The target is a WYL domain-containing protein from Bacillaceae.

Target sequence: MNSTFKCCLEQQTPVEIIYLAANGHITQRTILIKGINGHTVRARCLLRNQERTFKLNHILAARMVKGRRTESA

Starting nanobody, numbered sequentially along the chain: EVQLVESGGGVVQPGGSLRLSCAASGSISNILAMAWYRQAPGKQRELVALIFGDWAELSADSVKGRFTISRVNAKDTVYLQMNSLRPEDTALYYCYMTIRYYGHEYAYWGQGTLVTVSS

This is the structural model for those sequences.
Amino acid sequence: MNSTFKCCLEQQTPVEIIYLAANGHITQRTILIKGINGHTVRARCLLRNQERTFKLNHILAARMVKGRRTESA
Amino acid sequence: EVQLVESGGGVVQPGGSLRLSCAASGSISNILAMAWYRQAPGKQRELVALIFGDWAELSADSVKGRFTISRVNAKDTVYLQMNSLRPEDTALYYCYMTIRYYGHEYAYWGQGTLVTVSS
């Protein structure tokens, strides 16, 4: 997961993440990574155009956006 | 209004099995996530297992290999197969779903079904 985030930071490639929010909800975000430290990822949430800090241990899954795949539900 | 209805809870002996089910009442489309959480007395609610879209299926380390989450797409129903149950699995189990509707995500919780594992 960290290598994916480093690659996406360097190439400015959007990342889809599944995140466990503090209120216990599971959310999906498409983010553009701006910085990585040992415990957090600072990123811009593309849907809301807001910068947020995400805890690495609350990121449940991540994948690079390749070819603009459409998610189904 | 969407309501999640859990079933399948009960009292079982250690080593036993239960299957929890959760059905949505009403019409749900664009389900993004289906999950089970649990809350034991005196503890915080924790995620047990999750299906997220077409790309993620996860379970907590404490239940890995013993619990399996599954879904039936035609029925908007999610299951939790619980095998090799232990007393520490005793908890109120909650169904959780997220839908995406016109760019917004909405979360729905069931009322919970009790699982008691005791000899």

All structures and changes in binding described here come from computation, not from measurement.

## Round 1: Leu50, Tyr96 and Thr98

What happens when the nanobody takes the swaps L50I, Y96H and T98L? Leu50 in CDR2 rests against the target's Ile26. In CDR3, Tyr96 lies against the target's His25 and Ile26 and hydrogen-bonds to the Ile26 backbone, while Thr98 only grazes Ile26.

The combination is computed to be unfavorable, so the starting design remains the current lead. The variant cannot be placed reliably on the target. Reshaping three side chains around Ile26 may spoil the fit, though no single swap can be blamed.

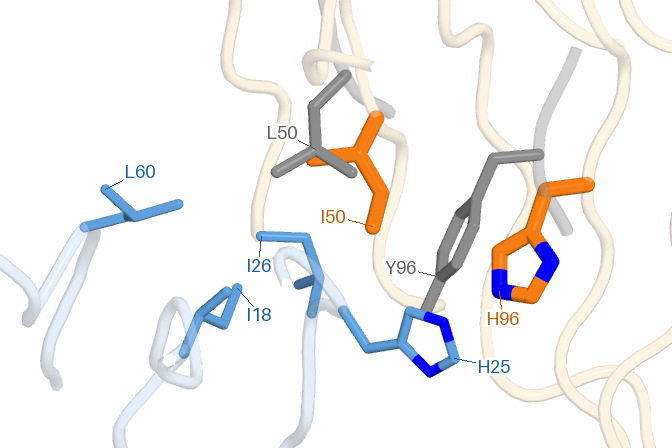
L50I and Y96H near the target's Ile18, His25, Ile26 and Leu60, with old side chains in gray, new ones in orange and target residues in blue. Throughout, dashed lines are the polar contacts of just the one model drawn; the text follows the consensus of the predictions, so the two can differ.

## Round 2: Ala33

Ala33 in CDR1 has no lasting contact with the target. Does A33G matter?

The variant is expected to be a stronger binder and becomes the current lead. Gly33 makes no contact either, but the binder's Asp54 gains a salt bridge to the target's Arg63, and its Ala56 meets the target's Ile18. The binder's Phe52 loses touch with the target's Gln28. Removing a methyl group may let neighboring CDR2 settle differently.

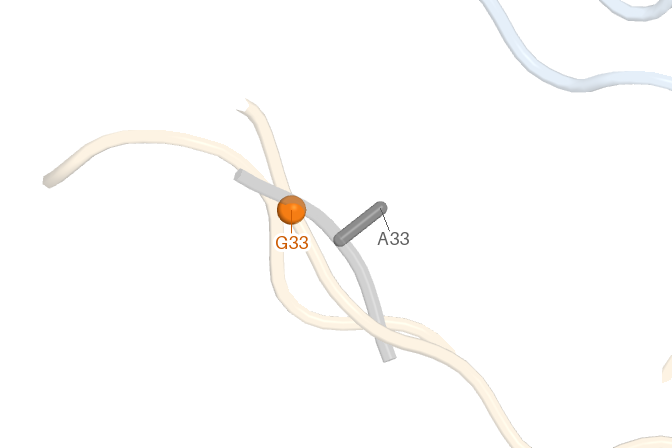
A33G, with no target residue close enough to be drawn.

## Round 3: Arg100 and Ala107

How do R100T and A107H fare together in CDR3? Arg100 hydrogen-bonds to the backbone of the target's Gln28 and leans on the target's Leu47, while Ala107 touches the target's His25.

This pair is superior by the score, and both swaps carry forward. Thr100 leaves the interface, and His107 keeps the His25 contact, perhaps covering it more fully. The binder's Glu105 now bonds to the Gln28 backbone, possibly making up for the arginine. Its Leu32 and Leu50 reach the target's Gln28 and Leu60, respectively, while its Ala56 and His104 lose contacts. Neither swap can be credited alone.

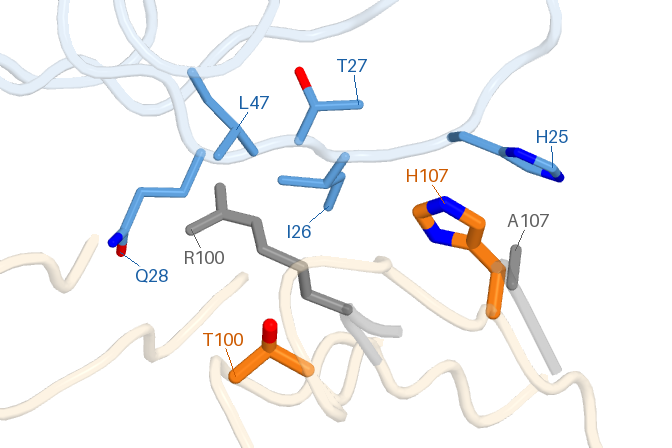
A107H and R100T near the target's His25, Ile26, Thr27, Gln28 and Leu47.

## Round 4: Leu58

Leu58 in CDR2 sits against the target's Leu60. What does the larger ring of L58Y do?

Predicted binding is about the same, and the current lead stays. Tyr58 still touches Leu60. The binder's Leu47 and Phe52 gain contacts, but its Leu32 loses one and its Asp54 gives up the salt bridge, so gains and losses may cancel.

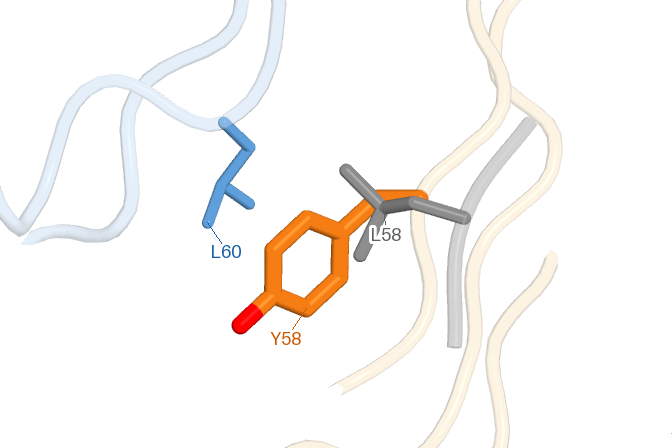
L58Y beside the target's Leu60.

## Round 5: His104

What follows from H104E, which puts a negative charge where a CDR3 histidine has no regular partner on the target?

The variant is roughly level by the score and is not kept. Glu104 does form a salt bridge with the target's Arg48. Such a pairing may earn little because both charges already interact well with water.

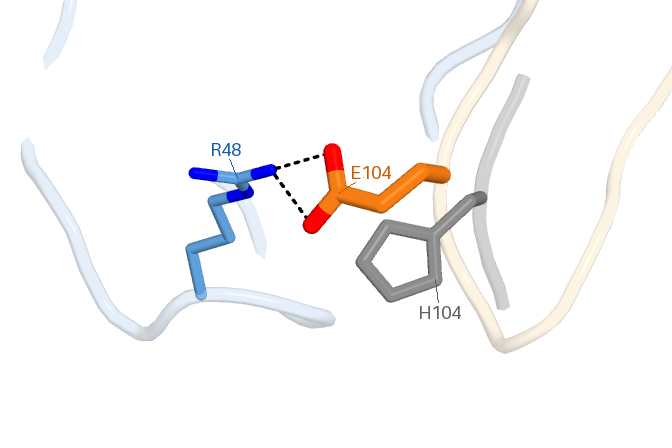
H104E beside the target's Arg48.

## Round 6: Tyr96 and His107

The binder's Tyr96 and His107 both touch the target's His25, and Tyr96 also holds Ile26 through packing and a backbone hydrogen bond. What is the effect of Y96D with H107L?

A far weaker binder is expected, and the current lead stands. No dependable binding arrangement emerges. A short, charged aspartate is probably a poor substitute for a ring beside hydrophobic Ile26, although H107L may contribute.

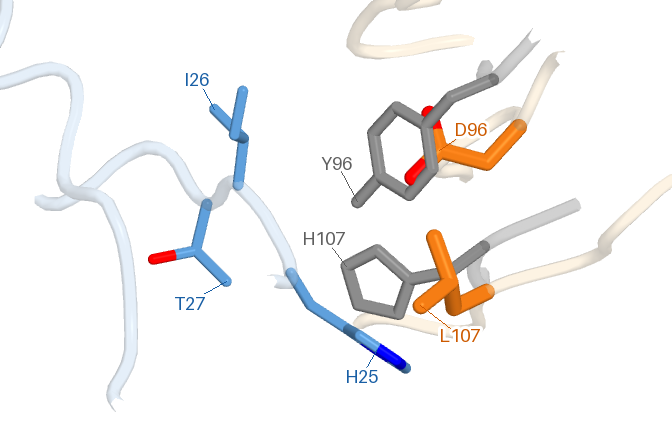
H107L and Y96D near the target's His25, Ile26 and Thr27.

## Round 7: Phe52, Glu57 and Glu105

What do F52Y, E57P and E105N do together? In CDR2, Phe52 lies against the target's Ile18 and Ile26, and Glu57 has no stable contact. Glu105 in CDR3 touches the target's Thr27, hydrogen-bonds to the Gln28 backbone and forms a salt bridge with Arg29.

The trio is computed to be favorable and gives the new current lead. Tyr52 keeps both isoleucines, adds Thr27 and Gln28, and hydrogen-bonds to the Gln28 backbone. Pro57 stays clear of the target, and Asn105 just brushes Thr27. The binder's Trp55 gains a hydrogen bond to Gln28, and its framework Leu47 and Trp109 reach the target's Leu60 and Gly24, respectively. Its Leu32, Leu50 and Thr98 each lose an interaction. The tyrosine hydroxyl is a plausible source of the gain, but this round does not isolate it.

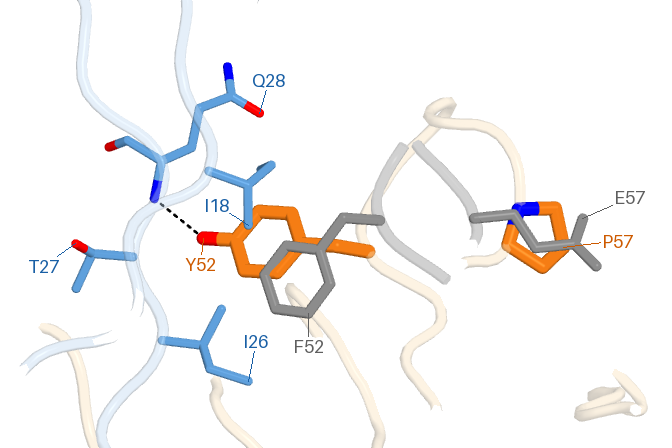
F52Y and E57P near the target's Ile18, Ile26, Thr27 and Gln28.

## Round 8: Tyr52 and His107

The binder's Tyr52 spans the target's Ile18, Ile26, Thr27 and Gln28, while its His107 meets the target's His25. How do Y52H and H107A compare?

They are far inferior by the score and are dropped. His52 retains only Ile18. Ala107 still touches His25, but the binder's Trp109 slips off the target's Gly24. The smaller, more polar ring at 52 probably cannot span the same surface, though the two swaps share the result.

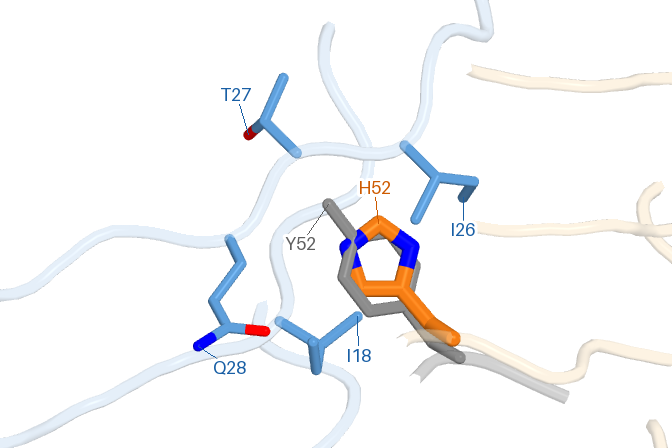
Y52H near the target's Ile18, Ile26, Thr27 and Gln28.

## Round 9: Leu58

With Tyr52 now in the binder, what does L58Y do to a leucine that still contacts the target's Leu60?

The swap is computed to be about neutral and is set aside. Tyr58 keeps the Leu60 contact, and the binder's Leu47 picks up the target's Leu20. Leucine seems to supply what this spot needs already.

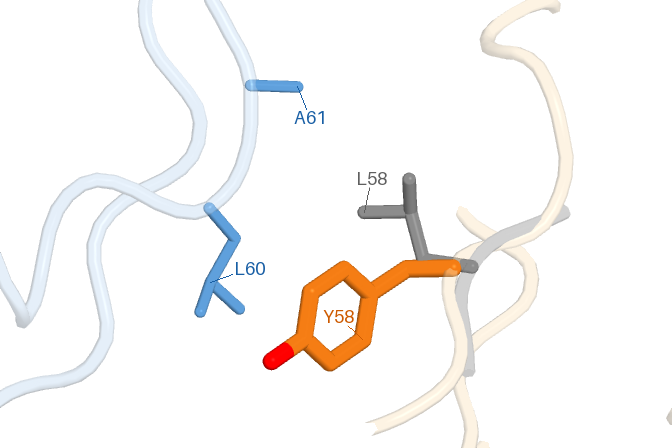
L58Y near the target's Leu60 and Ala61.

## Round 10: Leu58, Thr100 and His104

Of the binder residues changed by L58F, T100Y and H104E, only Leu58 steadily touches the target, at Leu60. How does this set compare?

Expected binding hardly moves, leaving the current lead in place. Phe58 meets Leu60 as leucine does, while Tyr100 and Glu104 find no lasting partners. An essentially unchanged interface probably explains the tie.

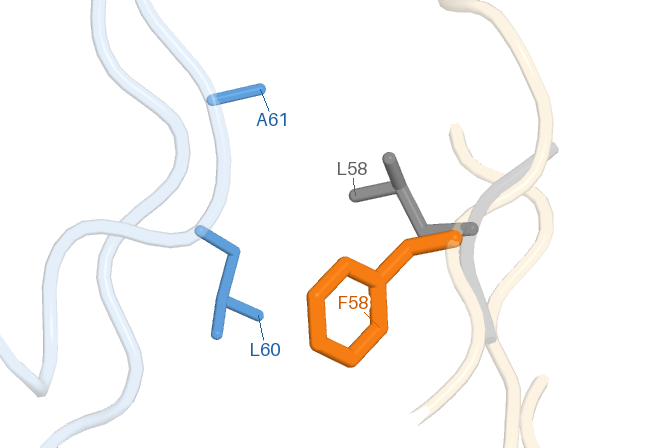
L58F near the target's Leu60 and Ala61.

## Round 11: Leu50 and Trp55

What comes of L50I with W55L in CDR2? Leu50 touches the target's Ile26. Trp55 covers the target's Glu16, Ile18, Gln28, Ala61, Ala62 and Arg63, and hydrogen-bonds to Gln28.

The pair is computed to be highly unfavorable and is discarded. The modelled complex is too uncertain to read. Leucine offers neither the broad face of tryptophan nor its hydrogen-bond donor, a likely cost, but L50I may also play a part.

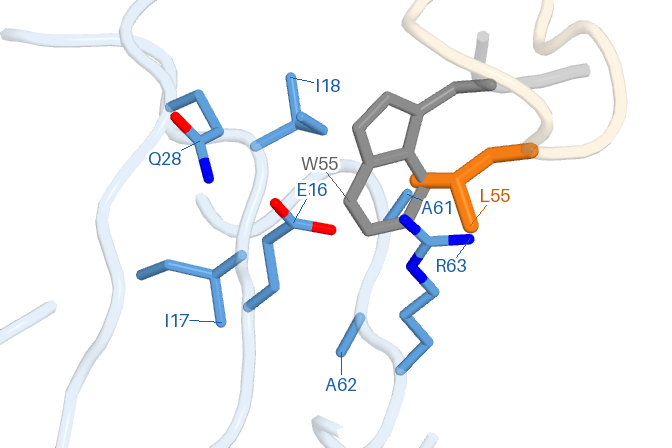
W55L near the target's Glu16, Ile18, Gln28, Ala61, Ala62 and Arg63.

## Round 12: Asn105 and His107

In CDR3, Asn105 skims the target's Thr27 and His107 rests on the target's His25. What happens with two tyrosines, N105Y and H107Y?

The variant is expected to be a weaker binder, so the current lead holds. Tyr105 only grazes the target's Gln28, Tyr107 stays on His25, and the binder's Trp109 loses the target's Gly24. The added bulk may shift the loop without offering useful new packing.

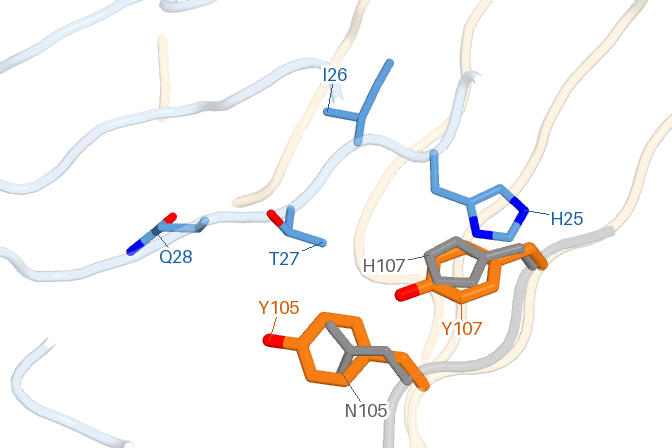
H107Y and N105Y near the target's His25, Ile26, Thr27 and Gln28.

## Round 13: Tyr52, Leu58 and Tyr96

How does the binder respond to Y52L, L58Y and Y96H? Its two tyrosines both touch the target's Ile26 and hydrogen-bond to the target's backbone, while Leu58 meets the target's Leu60.

By the score, the result is far inferior, and none of the swaps is kept. Leu52 holds only the target's Ile18, His96 loses steady contact, and Tyr58 stays on Leu60. The binder's framework Tyr37, Leu47 and Trp109 also shed contacts. Since L58Y alone is neutral, losing the two tyrosines is the likelier cause.

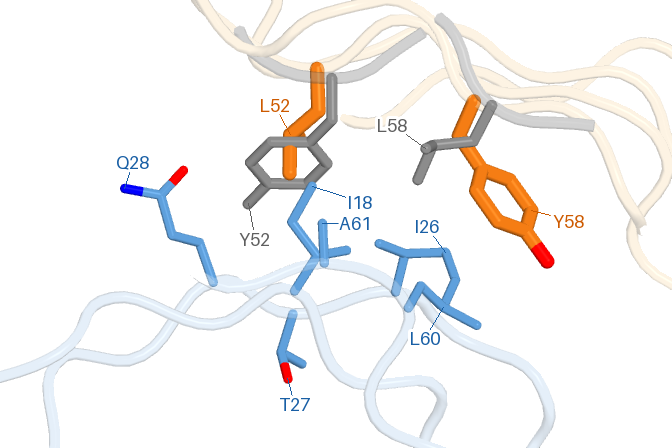
Y52L and L58Y near the target's Ile18, Ile26, Thr27, Gln28, Leu60 and Ala61.

## Round 14: Tyr52

What does Y52L do by itself, replacing the ring that reaches the target's Ile18, Ile26, Thr27 and Gln28?

It is computed to be unfavorable and is not adopted. Leu52 touches Ile18 and Gln28 but loses Ile26, Thr27 and the backbone hydrogen bond. The binder's Leu50 gains Ile18, while its Trp109 leaves the target's Gly24. Hydrophobicity alone appears insufficient here. The loss is smaller than in round 13, suggesting that Y96H adds to the damage there.

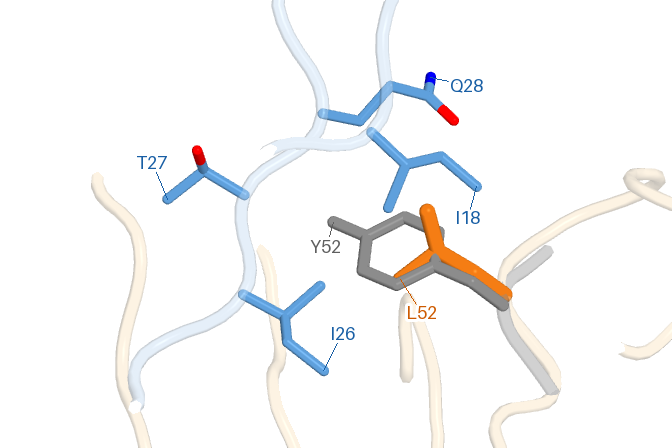
Y52L near the target's Ile18, Ile26, Thr27 and Gln28.

## Round 15: Leu50, Tyr52 and Leu58

These CDR2 residues together cover the target's Ile18, Ile26, Thr27, Gln28 and Leu60. What follows from L50N, Y52D and L58V?

Much weaker binding is expected, and the current lead is unchanged. The prediction fails to settle on a trustworthy complex. An amide and a charge probably suit the hydrophobic patch poorly, and valine has less reach than leucine, but their effects cannot be separated.

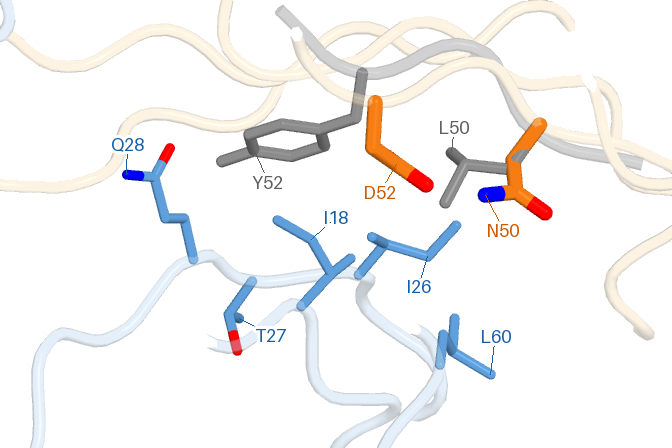
Y52D and L50N near the target's Ile18, Ile26, Thr27, Gln28 and Leu60.

## Round 16: Leu58 and His107

The binder's Leu58 touches the target's Leu60, and its His107 the target's His25. How do L58F and H107S fare?

The pair is inferior by the score and is left behind. Both new residues keep those partners, yet the binder's Tyr52 loses its backbone hydrogen bond and its Trp109 loses the target's Gly24. Phe58 is tolerated in round 10, so serine is the likelier cause, perhaps because histidine helps position the binder.

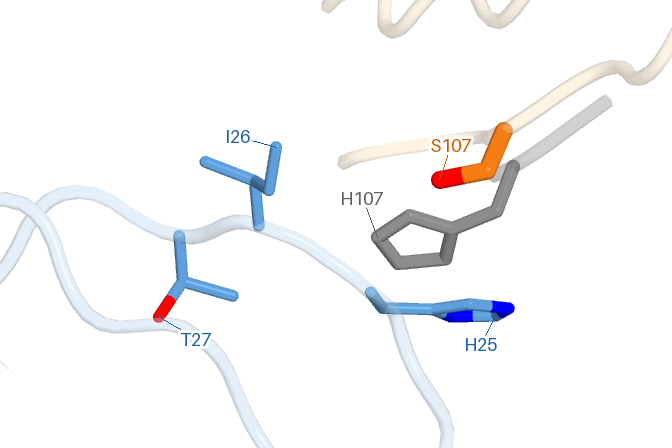
H107S near the target's His25, Ile26 and Thr27.

## Round 17: Leu58 and Asn105

What about L58Y with N105D, given that the binder's Leu58 contacts the target's Leu60 and its Asn105 lightly touches the target's Thr27?

Little change in binding is predicted, and the current lead remains. Tyr58 and Asp105 reproduce the old contacts. The added charge forms no salt bridge, which may be why it brings nothing.

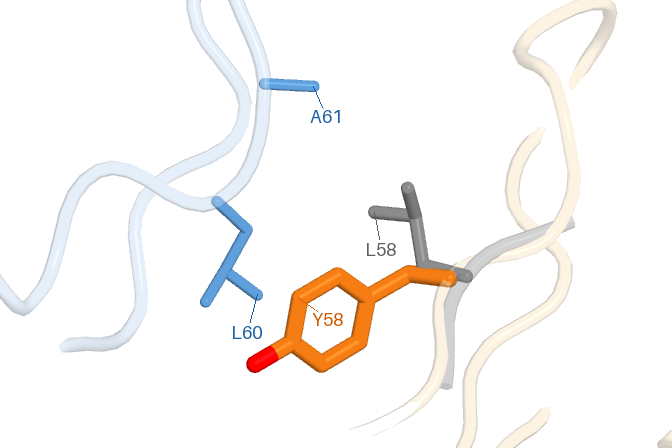
L58Y near the target's Leu60 and Ala61.

## Round 18: Trp55

The binder's Trp55 spreads over the target's Glu16, Ile18, Gln28 and Ala61 through Arg63. What does W55D do?

This single swap is computed to be very unfavorable and is rejected. No credible bound position is found. Although aspartate could in principle pair with Arg63, it removes a broad packing surface and brings a negative charge near Glu16. Together with round 11, this suggests that the large ring itself matters.

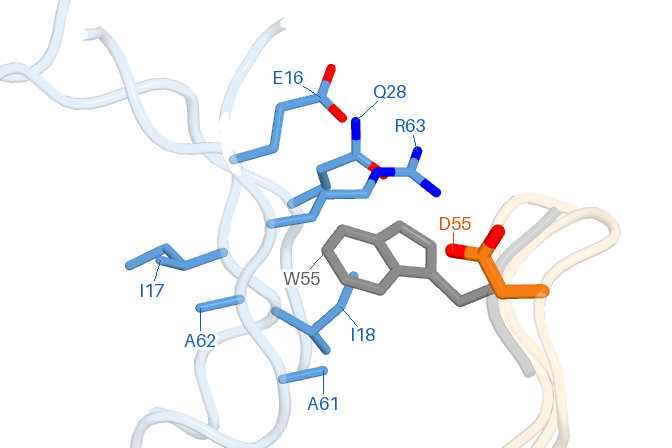
W55D laid onto the earlier design's pose, near the target's Glu16, Ile18, Gln28, Ala61, Ala62 and Arg63.

## What this target wants

The best design comes from round 7 and carries A33G, F52Y, E57P, R100T, E105N and A107H. It is expected to be a far stronger binder than the start, with moderate confidence in its modelled interface.

Final sequence: EVQLVESGGGVVQPGGSLRLSCAASGSISNILGMAWYRQAPGKQRELVALIYGDWAPLSADSVKGRFTISRVNAKDTVYLQMNSLRPEDTALYYCYMTITYYGHNYHYWGQGTLVTVSS

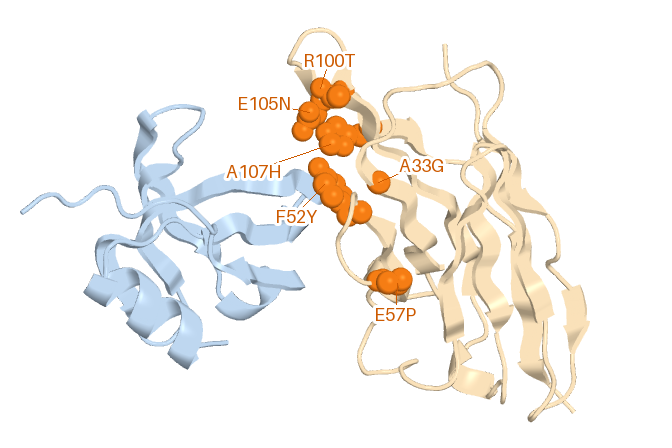
The whole final complex, with the target in pale blue, the binder in pale orange and side chains that differ from the start as orange spheres.

The predictions favor a binder that covers the target's hydrophobic Ile18, Ile26 and Leu60 while hydrogen-bonding to the strand from Gly24 to Gln28. Aromatic binder residues carry much of this interface: Trp55 provides a broad face, and Tyr52 and Tyr96 combine packing with bonds to the target's backbone. The binder's Tyr37, Leu47 and Leu50 complete the cover over Ile26, though none is varied alone.

Around this core, the predictions favor binder Gly33, which seems to act indirectly, and His107 against the target's His25, though the latter is only tested alongside other swaps. Leucine, phenylalanine and tyrosine all serve at binder position 58, and acidic residues at 104 or 105 bring no computed gain over the current lead. The swaps to avoid, as modelled, are those that put smaller or charged side chains at 52, 55 or 96.